How do you cover a surface that is greasy in some places and charged in others? This site on an EthD domain-containing protein mixes aromatic and aliphatic side chains with acids and lysines, so a binder has to fit the hydrocarbon without cutting charges off from water or a partner.

Target sequence: MSITLTFLYPNDADATHDLEYYKNFHMPLMQKHWAKYGLKRWTVSELLPNTDGSPVPYVFYGVIELESAEQLQAAFADAAGDEMANDVKNYTSVKPAVLVGKIVRDVQL

Starting nanobody: QLQLVESGGGLVQAGGSMRLSCAASRNILADSIGWHRQAPGKQRELVAMILVDATDYADSVKGRFTISRDNTKNTVYLQMNSLKVEDTAVYYCAAKLFVDRETYWGQGTQVTVSS

A model of the two together, with the target as the first chain:
């Protein structure tokens, strides 16, 4: 059963974020290390302002899809995760919210 | 702060069974959690872990130990069957969080298997 990881970066006062680094360097670094663990796809989304123009609670988020919980467990245990964790300071000043999901329905159009 | 509290340890005869519990102070459903043990004079070793539905076991306990959890109670269990004297150790609950990759440990519970 496929697993998703979603990383949401808070729109905190005085926080700094570098979406270009995140999408062009950090996420490719994740792909380099996690491709062998059933990485199926990843996306990066920038949140647009609310319709009234007010700020959103997050500035951007990444979604990572893996083939199974077993492969997620192996990926999380890999020491390469330390390199990815050390890279976080290069694109954000805050810790992301992290969500782990199971894909319970998957429809290809 | 995440707190982990182990219970259920004690003295048991070889061949017997025992269940350890690890109560977490908050929801840990999405984090990696498991059991480690440390026998006298030995290094701490991984015994069992669970992440989502994935489980993993040390070879020395496969077929005898089962890790499980009750999501409604924020509690992880280690069911230990067919216990051997070699299973004698302090058993620690540990959780590694996705958000920071930091590991949080409980205080440990003694398991003593008598022959």
């Amino acid at each position: 059963m496929s697993i998703t990881l979603t990383f949401l970066y808070p729109n905190d006062a005085d926080a700094t974020h570098d979406l270009e680094y995140y999408k062009n360097f950090h996420m490719p670094l994740m792909q380099k290390h996690w491709a062998k663990y059933g990485l199926k796809r990843w996306t990066v989304s920038e949140l647009l302002p609310n319709t009234d123009g007010s700020p959103v609670p997050y500035v951007f988020y990444g979604v990572i899809e893996l083939e199974s919980a077993e492969q997620l467990q192996a990926a999380f245990a890999d020491a390469a995760g330390d390199e990815m964790a050390n890279d976080v300071k290069n694109y954000t000043s805050v810790k992301p919210a992290v969500l782990v999901g199971k894909i319970v329905r998957d429809v290809q159009l | 702060q995440l707190q982990l509290v182990e219970s259920g340890g004690g003295l048991v005869q070889a061949g017997g069974s025992m269940r350890l519990s690890c109560a977490a102070s908050r929801n840990i459903l999405a984090d990696s959690i498991g059991w480690h043990r440390q026998a006298p004079g030995k290094q701490r070793e991984l015994v069992a872990m669970i992440l989502v539905d994935a489980t993993d076991y040390a070879d020395s306990v496969k077929g005898r130990f089962t890790i499980s959890r009750d999501n409604t109670k924020n509690t992880v269990y280690l069911q230990m069957n067919s216990l051997k004297v070699e299973d004698t150790a302090v058993y620690y609950c540990a959780a590694k969080l996705f958000v920071d990759r930091e590991t949080y440990w409980g205080q440990g519970t003694q398991v003593t298997v008598s022959s």

All structures and outcomes here are model predictions, and experiments might disagree. Numbering runs sequentially along each chain. Mutations are always in the nanobody, and each trial is built on and compared with the incumbent, the best design so far.

## Trial 1: CDR1 and CDR3

Should Ser32 to Glu, Phe98 to Leu and Val99 to Ile raise or lower binding?

Prediction: Raise it greatly, making this the incumbent. Leu98 keeps the target's Leu5 and Phe76 but releases Leu72, while Ile99 trades target Lys95 and Val98 for Phe7 and Pro96. Glu32, like serine, meets target Phe76, and binder Ala54 gains a backbone hydrogen bond to target Gln73. The hydrophobic pair may fit better, though no mutation is tested alone.

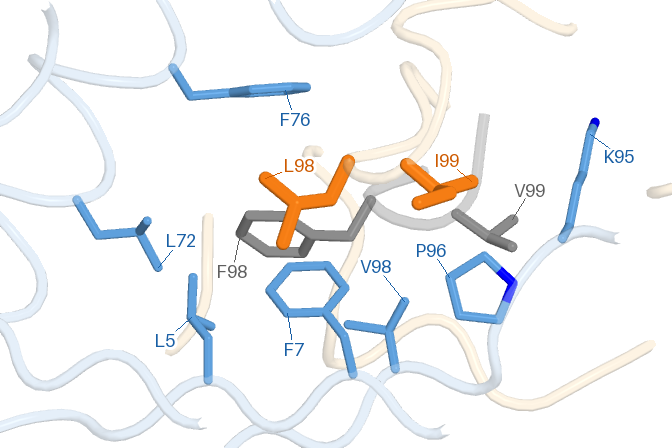
Phe98 to Leu and Val99 to Ile near target Leu5, Phe7 and Phe76, with old side chains gray, new ones orange and target residues blue. Throughout, dashed lines are the polar contacts of just the one model drawn; some don't hold up in repeat predictions, and the text doesn't count them.

## Trial 2: Two polar replacements

What is the predicted effect of Met49 to His and Ile99 to Asn?

Prediction: Neutral, so the incumbent stays. His49 hydrogen-bonds to target Gln73, which methionine only grazed. Asn99 leaves target Phe7 and Pro96 for Val98. A polar gain may offset lost packing.

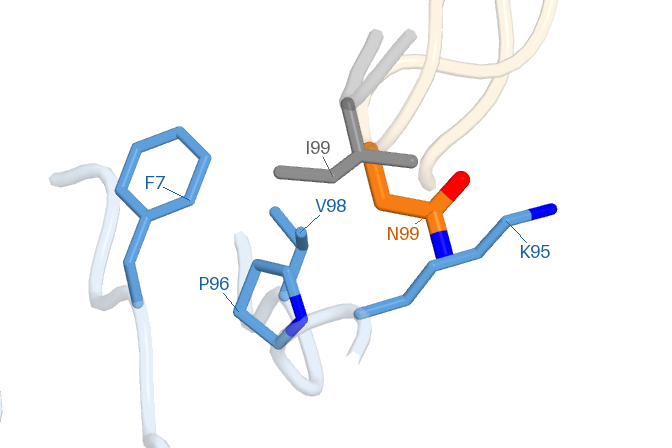
Ile99 to Asn near target Phe7, Pro96 and Val98.

## Trial 3: Exchanging leucines

Do Leu51 to Ile and Leu98 to Phe make a poorer binder?

Prediction: Yes, poorer, and both are dropped. Ile51 retains target Leu72, Gln73 and Phe76, and Phe98 adds target Phe7 and Trp34, but binder Ala54 loses its backbone hydrogen bond. Touching more residues need not mean fitting better.

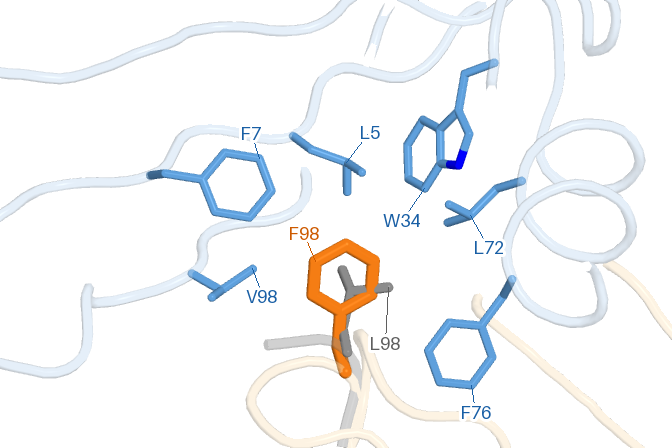
Leu98 to Phe near target Phe7, Trp34 and Phe76.

## Trial 4: An isomer and a longer acid

Is binding impaired by Leu29 to Ile and Asp53 to Glu?

Prediction: No, it's enhanced, and both carry forward. Position 29 makes no steady contact either way. Glu53 keeps the salt bridge to target Lys102 and adds packing against Ala69, plausibly through its extra methylene.

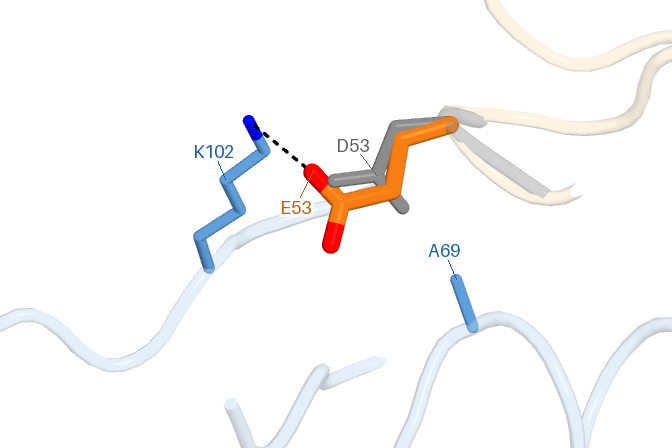
Asp53 to Glu beside target Ala69 and Lys102.

## Trial 5: An acid and a hydroxyl

With Ala30 to Glu and Met49 to Thr, does the nanobody bind less or more avidly?

Prediction: About equally, so neither is kept. Glu30 rests against target Val100, which alanine hardly reached, and Thr49 replaces packing on target Gln73 with a hydrogen bond. These contacts may only repay the cost of shedding water.

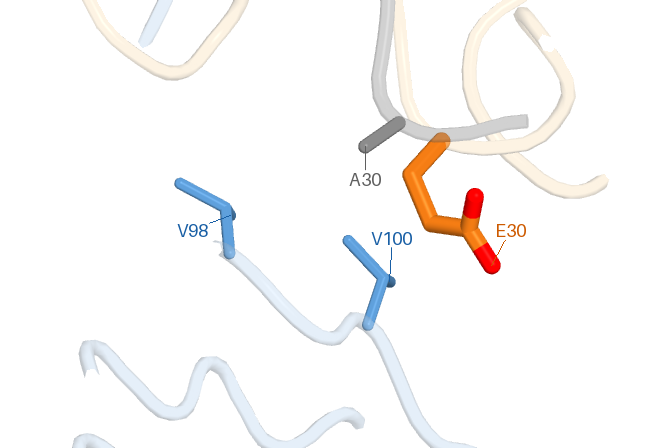
Ala30 to Glu beside target Val98 and Val100.

## Trial 6: Within CDR3

Would Leu98 to Tyr and Arg101 to Lys be expected to raise or lower binding?

Prediction: Lower it sharply. In the incumbent, Leu98 sits against target Leu5 and Phe76, while Arg101 bonds to the target backbone at Phe76 and Asp78 and pairs with Asp82. The variant cannot be placed reliably; tyrosine's bulk and hydroxyl may suit the greasy patch poorly.

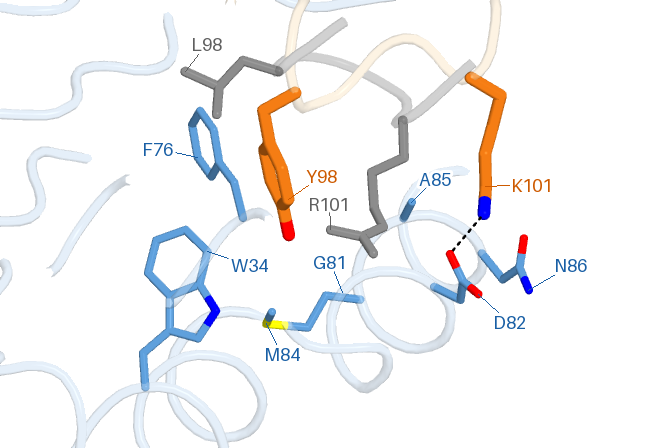
Arg101 to Lys and Leu98 to Tyr near target Trp34, Phe76 and Asp82.

## Trial 7: CDR1 and CDR2

What is the modelled effect of Ala30 to Tyr and Glu53 to Leu?

Prediction: Strongly negative. Tyr30 reaches target Val100, but Leu53 loses the salt bridge to target Lys102 and most contact with Ala69. Binder Val52 also shifts from target Ala69 to Val100, so the cause may be displaced packing rather than charge alone.

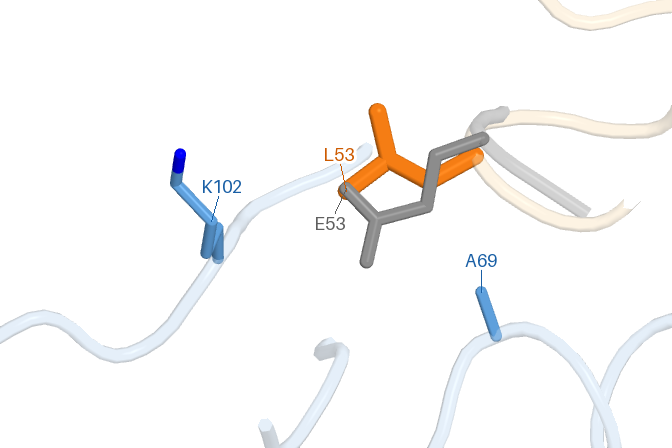
Glu53 to Leu beside target Ala69 and Lys102.

## Trial 8: Hydrophobic shapes

Is the variant with Leu51 to Met and Leu97 to Ile a poorer binder?

Prediction: No, a better one, and it becomes the incumbent. Met51 keeps target Leu72, Gln73 and Phe76, while position 97 still only brushes Phe76. Binder Leu98 and Ile99 gain target Phe7, with Ile99 releasing Val98, and binder Val52 gains target Val100. Flexible methionine may let both loops settle, though Ile97 could contribute.

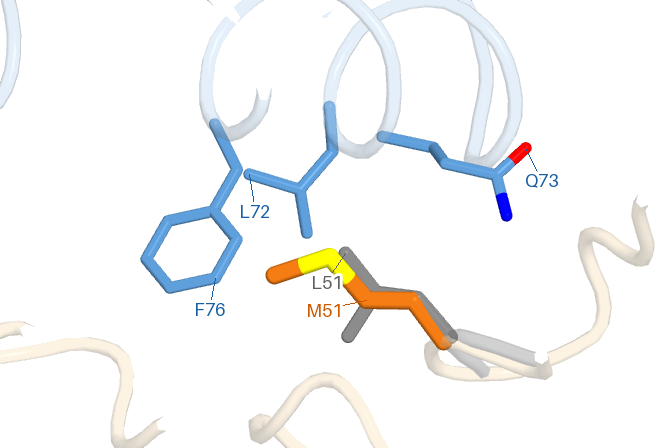
Leu51 to Met against target Leu72, Gln73 and Phe76.

## Trial 9: Removing three acids

Do Glu32 to Gln, Glu53 to Gln and Asp100 to Ser impair binding?

Prediction: No, it's preserved, and the incumbent stays. Salt bridges to target Lys102 and Lys95 disappear, while the glutamines maintain packing on target Phe76 and Ala69, and binder Ile29 gains target Val100. Those bridges seem dispensable here.

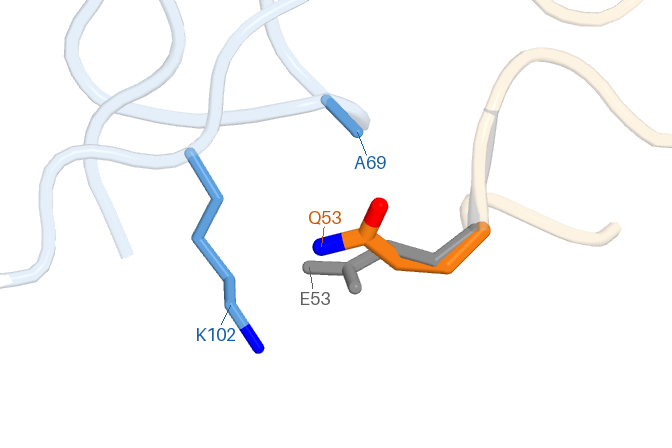
Glu53 to Gln beside target Ala69 and Lys102.

## Trial 10: Two rings and a branch

Would Glu32 to Tyr, Leu98 to Ile and Arg101 to His make binding less or more avid?

Prediction: Far less avid. Tyr32 adds target Gln73 and Ala77, but Ile98 loses target Leu5 and Phe7. His101 retains only target Ala85, forfeiting arginine's hydrogen bonds and salt bridge. Both CDR3 losses probably matter.

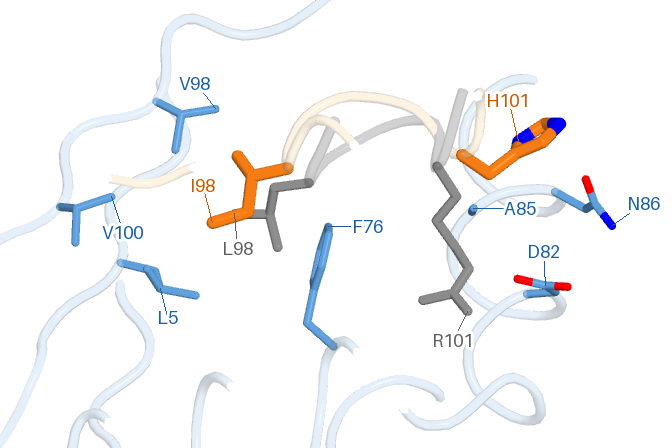
Arg101 to His and Leu98 to Ile near target Leu5, Phe76 and Asp82.

## Trial 11: Positions 29 and 101

Should Ile29 to Leu and Arg101 to Lys raise or lower binding?

Prediction: Neither, most likely, so the incumbent stays. Leu29 makes fuller contact with target Val100. Lys101 preserves the hydrogen bonds to the target backbone and the bridge to Asp82. Lysine thus appears adequate, which points to Tyr98 as the likelier problem in trial 6.

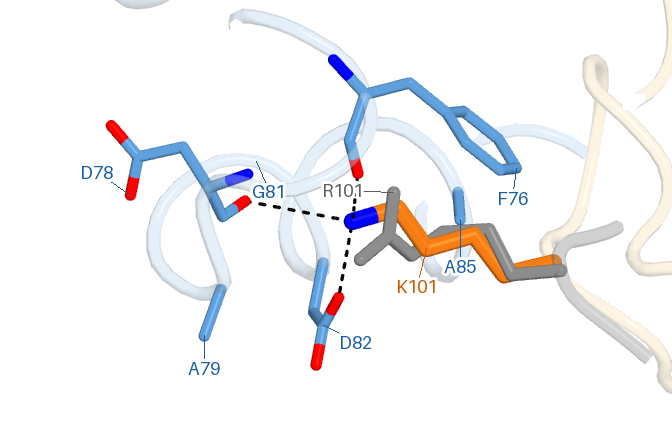
Arg101 to Lys near target Phe76, Asp78 and Asp82.

## Trial 12: Within CDR2

What effect is expected from Met51 to Tyr, Ala54 to Ile and Asp56 to Thr?

Prediction: Very negative, with no dependable binding geometry. Met51 and Ala54 both lie against the target helix around Gln73, which Asp56 scarcely reaches. Bulkier residues at 51 and 54 may crowd it.

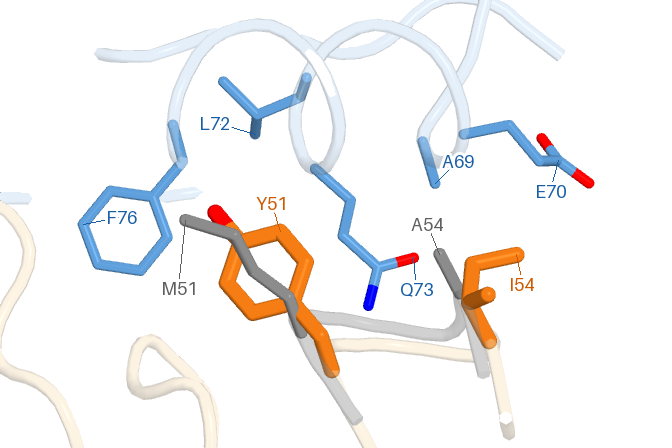
Met51 to Tyr and Ala54 to Ile near target Ala69, Leu72 and Gln73.

## Trial 13: Proline and valine

Do Glu32 to Pro and Ile99 to Val give a poorer binder?

Prediction: Yes, much poorer, and its placement is uncertain. Proline may distort the backbone where Glu32 meets target Phe76. Valine shortens a side chain touching target Phe7 and Pro96, but trial 2 tolerated losing those contacts, making proline the stronger suspect.

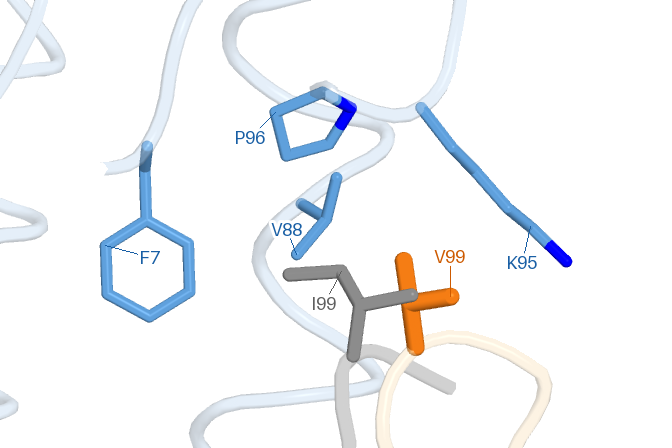
Ile99 to Val, laid onto the incumbent's pose, near target Phe7 and Pro96.

## Trial 14: Relocating a charge

Is binding impaired by Met51 to Phe, Asp56 to Met and Leu98 to Glu?

Prediction: Yes, severely, and no convincing complex emerges. Glu98 would put a charge where leucine meets target Leu5, Phe7 and Phe76, a likely penalty. Phe51 may add crowding.

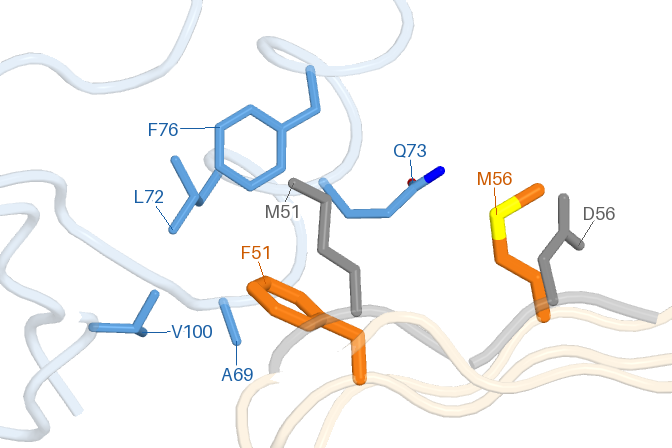
Met51 to Phe and Asp56 to Met near target Leu72, Gln73 and Phe76.

## Trial 15: Two charged positions

With Glu53 to Arg and Arg101 to Ile, is binding less or more avid?

Prediction: Much less avid. The docking is unresolved, but Arg53 would face like-charged target Lys102, and isoleucine cannot reproduce arginine's side-chain bonds to the target backbone and Asp82.

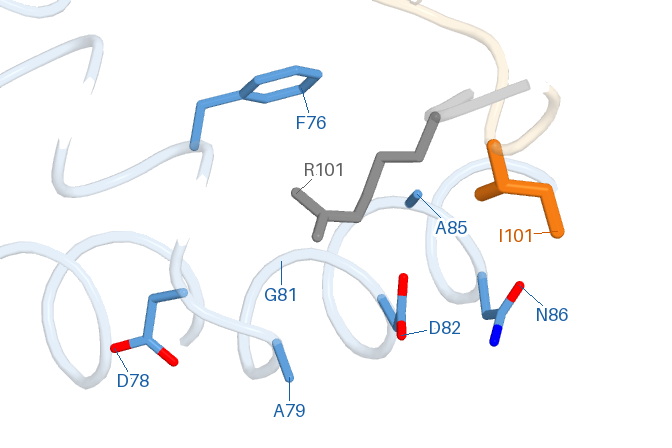
Arg101 to Ile, laid onto the incumbent's pose, near target Phe76, Asp78 and Asp82.

## Trial 16: Tryptophan and isoleucine

Would Ile29 to Trp and Arg101 to Ile raise or lower binding?

Prediction: Lower it greatly, again without a trustworthy structure. Ile29 only skims target Val100, whereas Arg101 is extensively engaged. Ile101 is the common thread with trial 15, although tryptophan could also interfere.

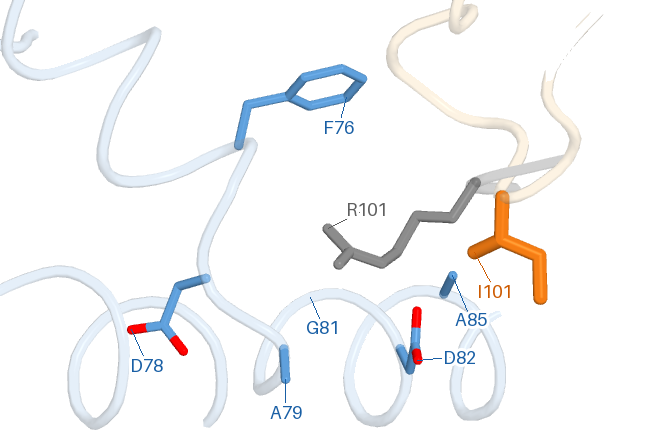
Arg101 to Ile near target Phe76, Asp82 and Ala85.

## Trial 17: Branched side chains

What is the computed effect of Glu32 to Leu and Met51 to Ile?

Prediction: Strongly negative. Both positions keep their target partners, and binder Arg101 merely loses packing against target Phe76. The contacts don't explain so large a drop.

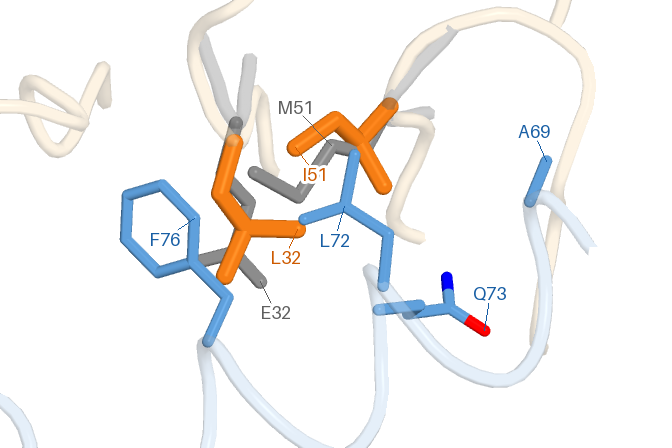
Met51 to Ile and Glu32 to Leu near target Leu72, Gln73 and Phe76.

## Trial 18: An aromatic pair

Do Glu32 to Tyr and Lys96 to Trp make a poorer binder?

Prediction: Yes, far poorer, with no clear docking arrangement. Both original side chains lean on target Phe76, where two large rings may not fit.

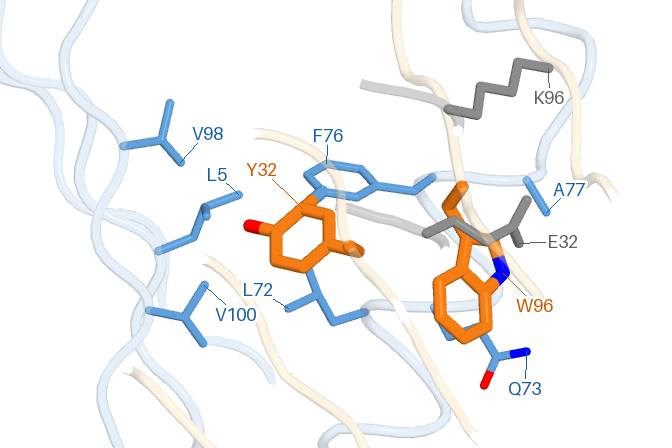
Glu32 to Tyr and Lys96 to Trp around target Phe76.

## What this target wants

The best design comes from trial 8 and is predicted to bind far better than the start, with a confidently modelled interface. It carries Ile29, Glu32, Met51, Glu53, Ile97, Leu98 and Ile99.

Final sequence: QLQLVESGGGLVQAGGSMRLSCAASRNIIADEIGWHRQAPGKQRELVAMIMVEATDYADSVKGRFTISRDNTKNTVYLQMNSLKVEDTAVYYCAAKILIDRETYWGQGTQVTVSS

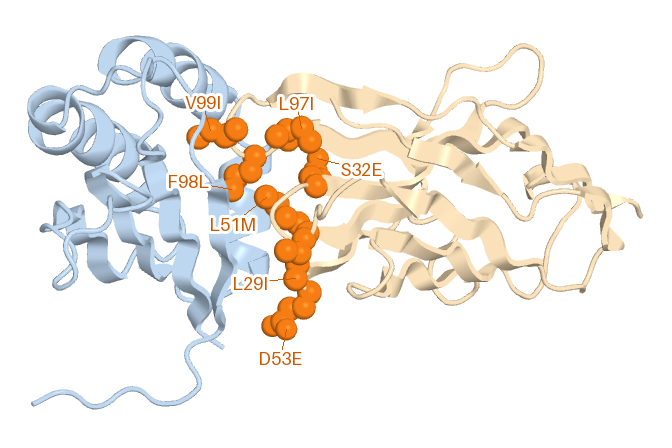
The final complex, with the target pale blue, the binder pale orange and side chains that differ from the start as orange spheres.

The predictions favor surrounding target Phe76 with binder Glu32, Met51, Lys96, Leu98 and Arg101. Leu98 and Ile99 supply aliphatic packing near target Phe7, while flexible Met51 and small Ala54 fit against the helix. Position 101 appears to need a long, positive hydrogen-bond donor, arginine or lysine. The binder's salt bridges from 53 and 100 look negotiable, with glutamate or glutamine serving at 53.

The predictions disfavor designs with rings or isoleucine at 51; tyrosine, proline or leucine at 32; aromatics, isoleucine or an acid at 98; and histidine or isoleucine at 101. Because these mutations come in combinations, each individual warning remains an inference.